# Fitting a minibinder to the loops of OARD1

How does a small helical protein grip a surface made mostly of loops? This site on the ADP-ribose glycohydrolase OARD1, from Acroporidae, mixes aromatic rings, glycines and flexible, positively charged side chains. A binder has to cover the greasy parts while compensating any polar group that it takes away from water.

The target sequence: MDKKSTILGTKVTQKLCEKRGDLFSCSENESLAHCISADARMGKGIAVIFKKKFGGVDDIKSQGQKPGGVAILKRGERYVYYLVTKEKYFHKPTYKTLESSLVAMKEHCVSHGIISLSMPRIGCGLDGLQWPRVQNIIEEVFQDTDIRVTVYTL

Our starting minibinder, 63 residues long: MPFTEEDLIEEIENLERLLRMILDALEARARGESGEEHNDYFNEQSLRDAAELRRRIIERMNQ

All the structures and outcomes here are predicted by a model, and none is measured in an experiment.

At the outset, the binder's first helix lies against target residues Tyr89 to Lys92. The following binder loop meets target Arg41, Gly43, Lys44 and Val48, and the second helix reaches target Arg41, Tyr89 and Phe90. Each mutant is made from the running best and compared with it.

## 1. Met21 to Glu, Asp24 to Lys

We begin in the first helix with Met21 to Glu and Asp24 to Lys, and predicted binding is greatly reduced. Binder Met21 rests on target Tyr89 and Phe90, while Asp24 only grazes target Lys44. The mutant has no reliable placement. A carboxylate against aromatic rings and a lysine beside another lysine are both plausible liabilities, but we cannot separate them. We keep the starting design.

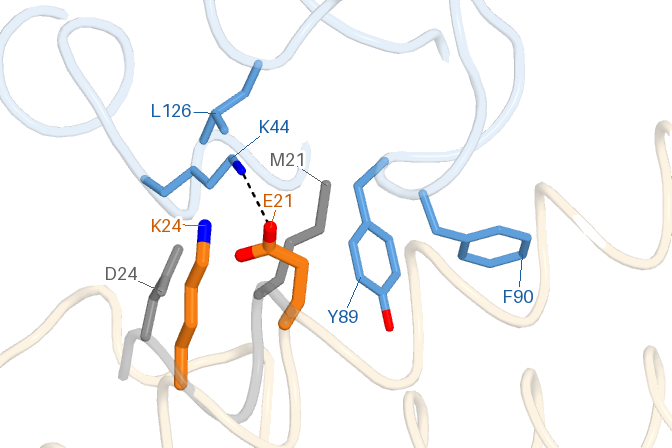
Met21 to Glu and Asp24 to Lys, with old side chains gray, new ones orange, and target Lys44, Tyr89, Phe90 and Leu126 blue. In every panel, a dashed line is a polar contact in that particular model; only those that persist from model to model count as bonds in the text.

## 2. Met21 to Leu, Glu36 to Gly

With Met21 to Leu and Glu36 to Gly, the mutant ranks higher. Leucine keeps position 21 hydrophobic and still lies against target Tyr89, though no longer Phe90. In the binder loop, glycine gives up a marginal contact with target Val48. These contacts do not explain the gain, and either substitution could be responsible. Both enter the running best.

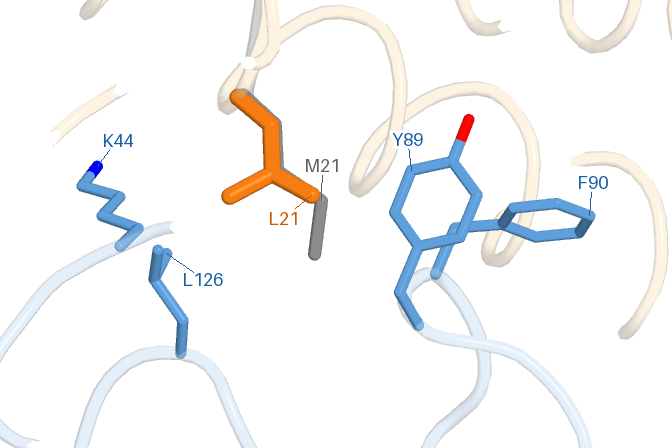
Met21 to Leu, among target Lys44, Tyr89, Phe90 and Leu126.

## 3. Asp40 to Thr, Ser46 to Phe

Pairing Asp40 to Thr with Ser46 to Phe is computed to be strongly unfavorable. The backbone of binder loop residue Asp40 hydrogen-bonds to that of target Gly43, and Ser46, in the second helix, hydrogen-bonds to target Arg41 and Tyr89. Phenylalanine is bulky and lacks the hydroxyl, while branched threonine might strain the loop. With no trustworthy structure for the mutant, both remain suspects, and neither is kept.

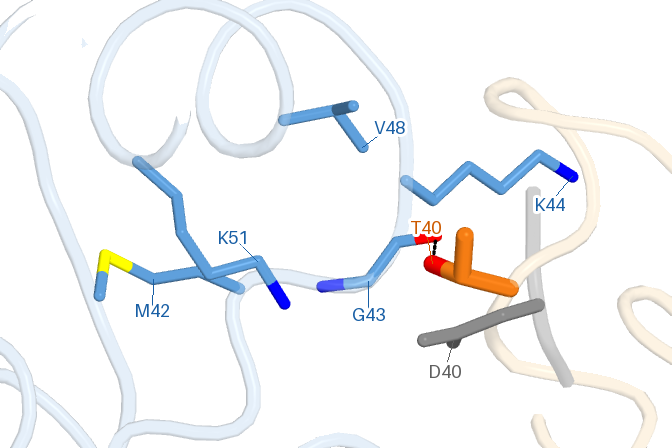
Asp40 to Thr, near target Gly43, Val48 and Lys51.

## 4. Arg17 to Met, Leu21 to Gln

Next come Arg17 to Met and Leu21 to Gln, which together rank far lower. In the first helix, Arg17 hydrogen-bonds to the backbone of target Phe90 and lies along His91 and Lys92. Methionine's side chain cannot donate that bond, and glutamine brings a polar amide to where leucine covers target Tyr89. Either may explain why the model cannot place this mutant with confidence. We drop both.

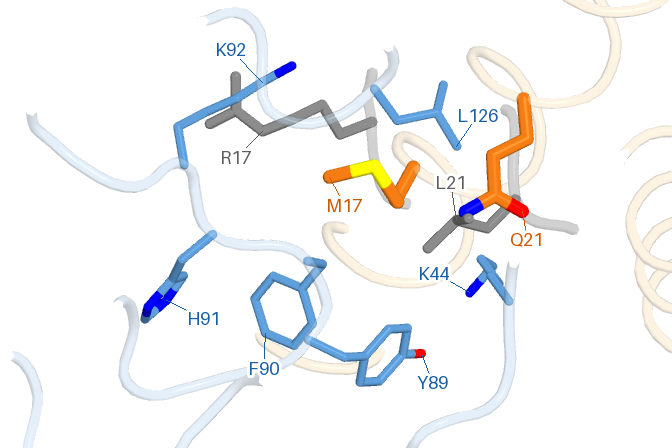
Leu21 to Gln and Arg17 to Met, facing target Tyr89, Phe90, His91 and Lys92.

## 5. Gln45 to Glu

Gln45 to Glu leaves predicted binding essentially unchanged. From the second helix, glutamine just brushes target Arg41 and Tyr89, whereas glutamate forms a salt bridge with Arg41. Why does that earn nothing? Perhaps the attraction only repays the cost of drawing the charges out of water. The running best retains Gln45.

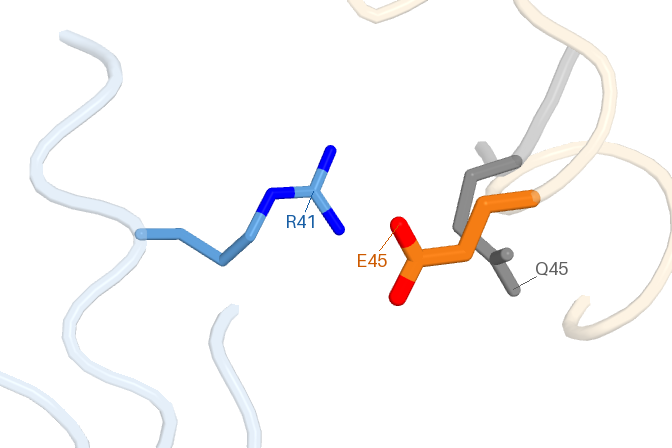
Gln45 to Glu, beside target Arg41.

## 6. Asn14 to Asp, Leu18 to Phe

When we combine Asn14 to Asp and Leu18 to Phe, predicted binding falls sharply. Both original first-helix residues touch target Phe90, and Leu18 also meets target Tyr89. The mutant's position is uncertain, so we can only infer that a new charge or a larger side chain suits these rings poorly. Neither substitution goes forward.

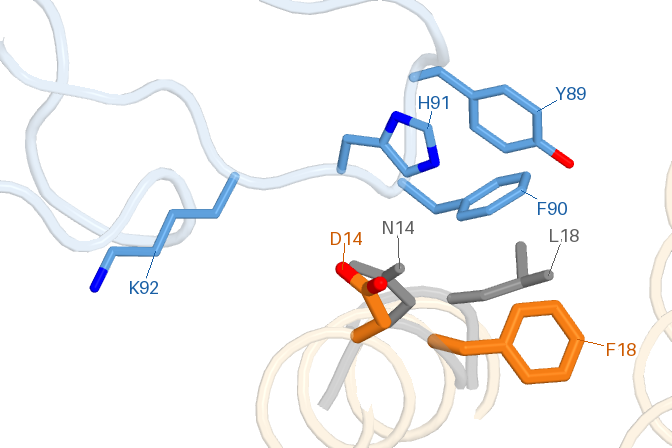
Asn14 to Asp and Leu18 to Phe, laid onto the earlier design's pose by target Tyr89, Phe90 and His91.

## 7. His38 to Ser

The single substitution His38 to Ser ranks far lower. Histidine in this binder loop leans on Val48, in a target helix, and with serine no dependable complex emerges. A modest-looking contact can therefore belong to an important residue. The ring's particular shape and polarity may help seat the loop, and His38 stays.

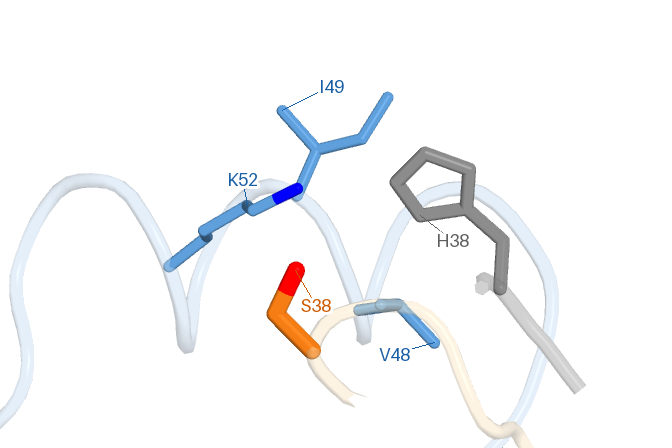
His38 to Ser, overlaid on the earlier design's pose near target Val48, Ile49 and Lys52.

## 8. Asn14 to Ile, His38 to Ile

Asn14 to Ile with His38 to Ile is computed to be highly unfavorable. The original binder residues contact target Phe90 and Val48, respectively. Isoleucine might seem a natural partner for either, yet the mutant finds no convincing placement. Hydrophobicity alone appears insufficient, although we cannot divide the blame between the positions. The running best stands.

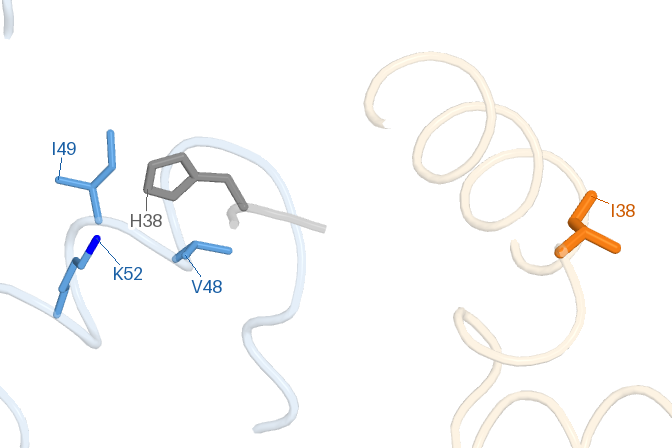
His38 to Ile, superimposed on the earlier design's pose with target Val48, Ile49 and Lys52.

## 9. Arg17 to Trp

Here the substitution is Arg17 to Trp, and predicted binding is greatly reduced. Binder arginine offers a flexible stem along target His91 and Lys92, together with a hydrogen bond to the Phe90 backbone. Tryptophan also has a donor, but its rigid ring probably cannot reproduce that reach and geometry. The model leaves the mutant's docking unresolved, and we keep arginine.

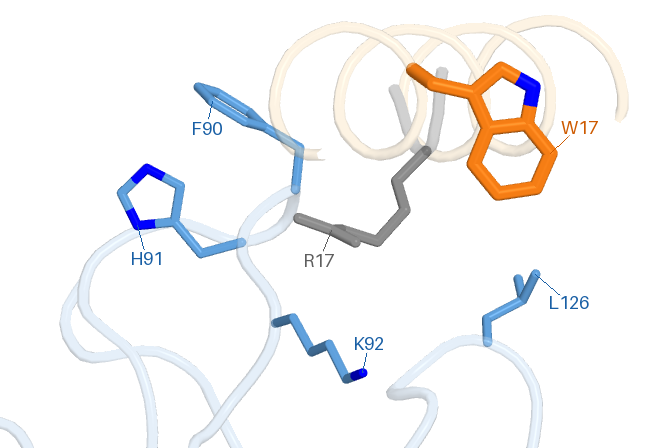
Arg17 to Trp, laid onto the earlier design's pose against target Phe90, His91 and Lys92.

## 10. Arg17 to Ser, Arg20 to Lys

A mutant carrying Arg17 to Ser and Arg20 to Lys ranks much lower. Ser17 hydrogen-bonds to target Lys92, but arginine's bond to the Phe90 backbone and its packing on His91 and Lys92 are gone. One helical turn along, Lys20 only skims target Leu126, where Arg20 makes fuller contact. Binder Leu21 gains contact with target Phe90, apparently too little compensation for the shorter side chains. Both substitutions are discarded.

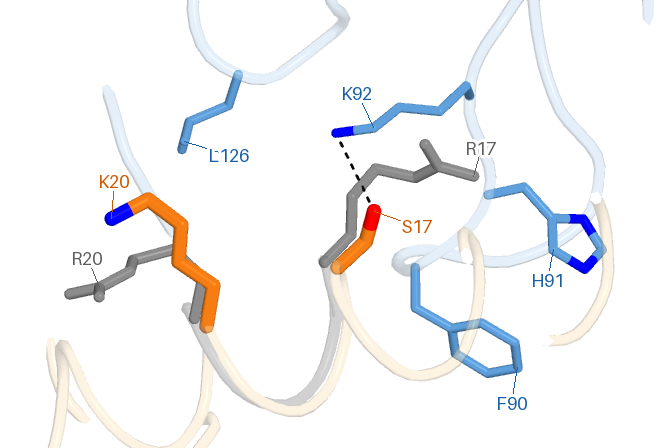
Arg17 to Ser and Arg20 to Lys, with target Phe90, His91, Lys92 and Leu126.

## 11. Asp40 to Glu

With Asp40 to Glu, predicted binding is improved. This binder loop residue keeps its backbone hydrogen bond to target Gly43, now nestles against Gly43 and Val48, and forms a salt bridge with target Lys51. Nearby, binder His38 gains a backbone-to-backbone hydrogen bond with target Gly45. The extra methylene seems to carry the same charge within reach of a partner and help the loop settle. Glu40 joins the running best.

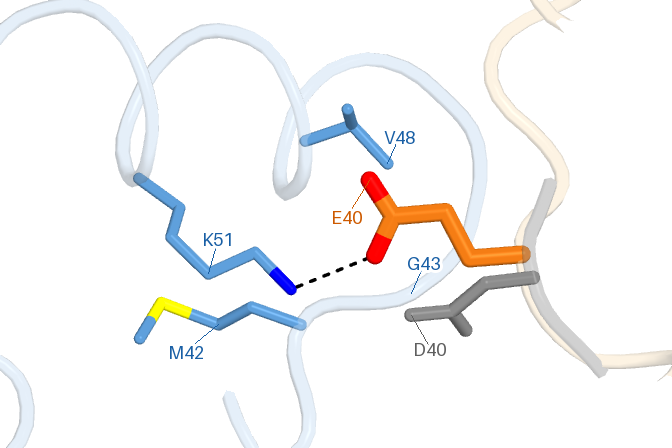
Asp40 to Glu, alongside target Met42, Gly43, Val48 and Lys51.

## 12. Arg20 to Pro

Arg20 to Pro is computed to be very unfavorable. In the current running best, Arg20 hardly reaches target Leu126, so lost contact is a poor explanation for the mutant's lack of a credible docked structure. More likely, proline disturbs the first helix, since it lacks the backbone NH that helical hydrogen bonding needs. Arg20 remains.

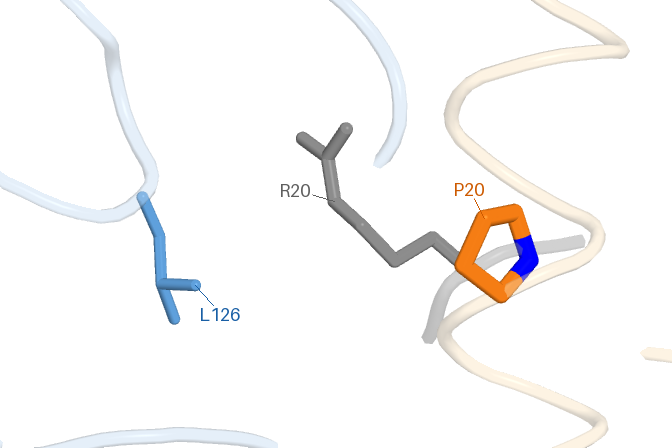
Arg20 to Pro, next to target Leu126.

## 13. Asp24 to Arg, Asp49 to Tyr

Together, Asp24 to Arg and Asp49 to Tyr reduce predicted binding severely. By now binder Asp24 forms a salt bridge with target Lys44. Asp49, in the second helix, pairs with target Arg41, hydrogen-bonds to Tyr89 and sits against Tyr89 and Phe90. The mutant cannot be placed reliably. Charge reversal at 24, or added bulk and lost charge at 49, could account for that. Both aspartates stay.

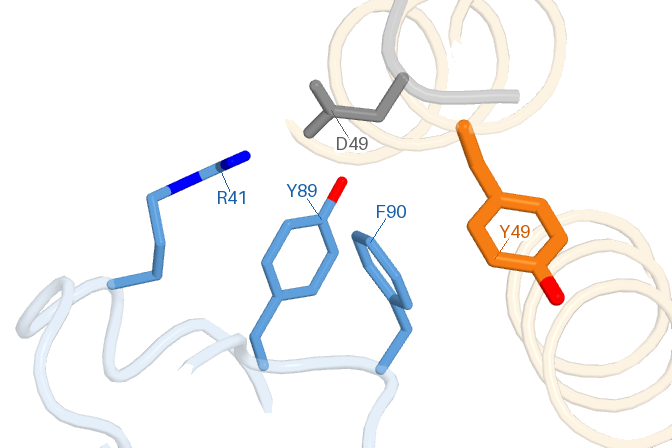
Asp49 to Tyr, overlaid on the earlier design's pose with target Arg41, Tyr89 and Phe90.

## 14. Leu18 to Phe

On its own, Leu18 to Phe ranks far lower. Like leucine, phenylalanine contacts target Tyr89 and Phe90, but the interface shifts around it. Binder Leu21 trades target Leu126 for Lys44, while binder Arg17 and Glu37 pick up target Phe90 and Val48, respectively. Binder His38 loses its backbone bond to target Gly45, and binder Asn39 leaves target Lys44. The larger ring plausibly nudges the binder out of register, at the distant loop's expense. We keep Leu18.

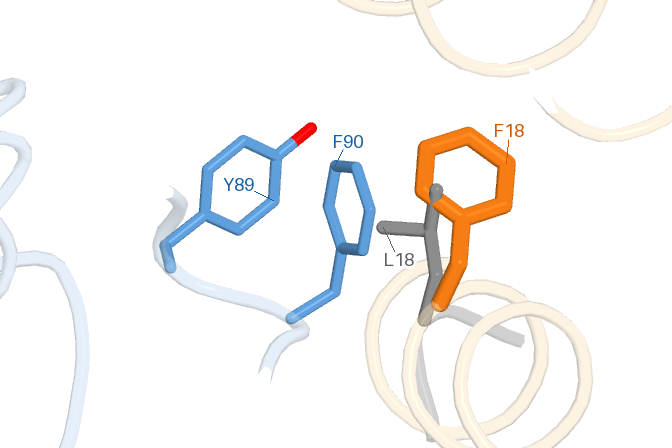
Leu18 to Phe, against target Tyr89 and Phe90.

## 15. Glu37 to Ser, Asn43 to Asp

In the binder loop, Glu37 to Ser with Asn43 to Asp is computed to be favorable. Position 37 has no persistent target contact before or after. Asp43 turns asparagine's glancing contact with target Arg41 into a salt bridge, while binder Asp49 loses its own bridge to that arginine. The new pairing may be better placed, but an indirect contribution from Ser37 is also possible. Both are carried forward.

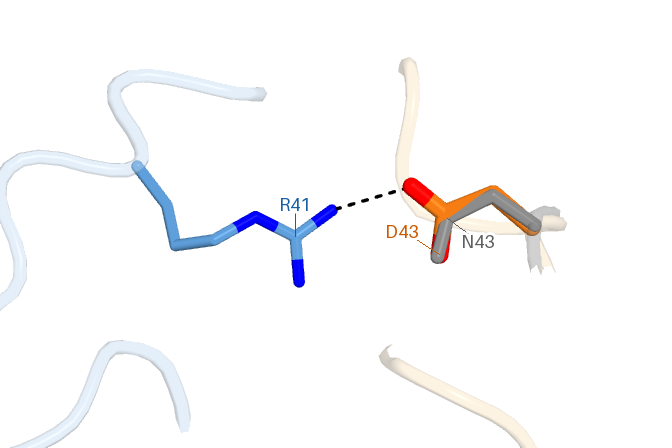
Asn43 to Asp, beside target Arg41.

## 16. Gln45 to Met, Asp49 to Glu

Gln45 to Met and Asp49 to Glu give a mutant that ranks far lower. In the second helix, Gln45 now rests against target Arg41, and Asp49 still hydrogen-bonds to target Tyr89 while touching it and Phe90. No clear bound arrangement emerges for the mutant. Glutamate preserves the charge but may overshoot the hydrogen bond, and methionine removes a polar neighbor from the arginine. We adopt neither.

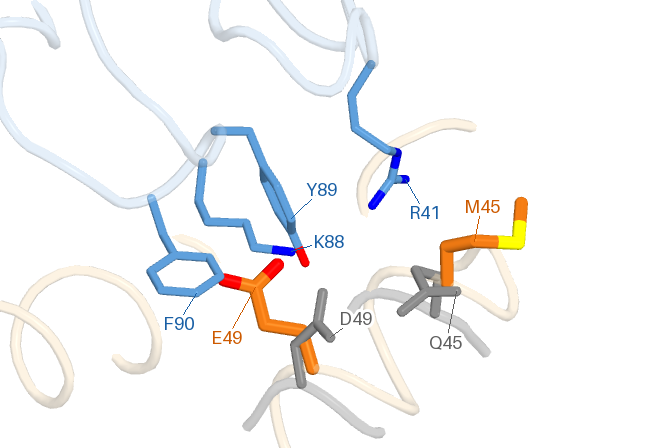
Asp49 to Glu and Gln45 to Met, laid onto the earlier design's pose near target Arg41, Tyr89 and Phe90.

## 17. Ser37 to Lys, Asp43 to Trp

With Ser37 to Lys and Asp43 to Trp, predicted binding drops steeply. Binder Ser37 has no lasting contact to lose, but tryptophan cannot replace Asp43's salt bridge with target Arg41. Lysine also adds positive charge near a lysine-rich stretch of the target. Electrostatics is a reasonable guess, though the mutant's placement is too uncertain to confirm it. The running best is unchanged.

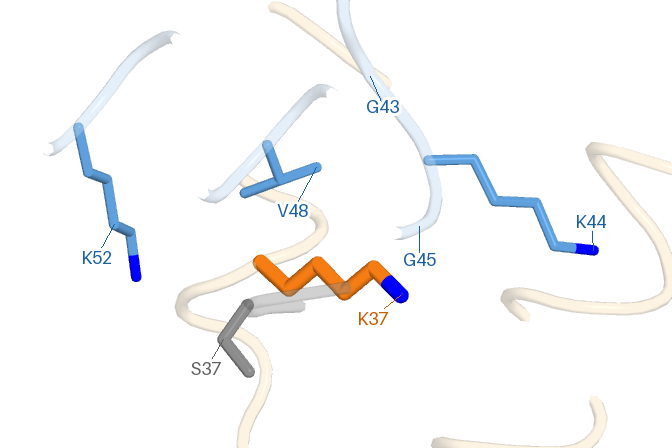
Ser37 to Lys, superimposed on the earlier design's pose near target Lys44, Val48 and Lys52.

## What this target wants from a binder

The overall best design comes from mutant 15 and ranks far higher than the start, with a confidently predicted interface. It carries Met21 to Leu, Glu36 to Gly, Glu37 to Ser, Asp40 to Glu and Asn43 to Asp.

Its sequence: MPFTEEDLIEEIENLERLLRLILDALEARARGESGGSHNEYFDEQSLRDAAELRRRIIERMNQ

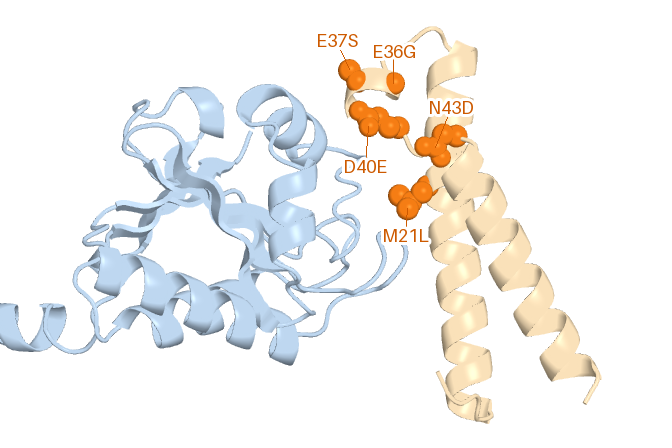
The whole final complex, with the target pale blue, the binder pale orange, and side chains that differ from the start as orange spheres.

Around target Tyr89 and Phe90, the predictions favor aliphatic side chains of moderate size: binder Leu18 and Leu21, supported by Leu53, which is never varied. Polar binder residues border this patch. Asn14 lies against target Phe90 and His91, Arg17 reaches the Phe90 backbone, and the short Ser46 and Asp49 hydrogen-bond to Tyr89.

Along the target's glycine-containing loop, they favor backbone pairing, from binder His38 to target Gly45 and from binder Glu40 to target Gly43, with binder Tyr41 packed alongside. They also favor well-placed acids: binder Asp24, Glu40 and Asp43 meet target Lys44, Lys51 and Arg41, respectively. An added salt bridge is no guarantee, as Glu45 shows.

The clearest things to avoid, each computed in isolation, are tryptophan at binder position 17, phenylalanine at 18, proline at 20 and serine at 38. Paired substitutions argue more tentatively against polar groups at 21, positive charge at 24, and large rings at 43, 46 and 49. Overall, the predictions favor a binder that covers the target's rings without crowding them and offers acids just long enough to reach its positive charges.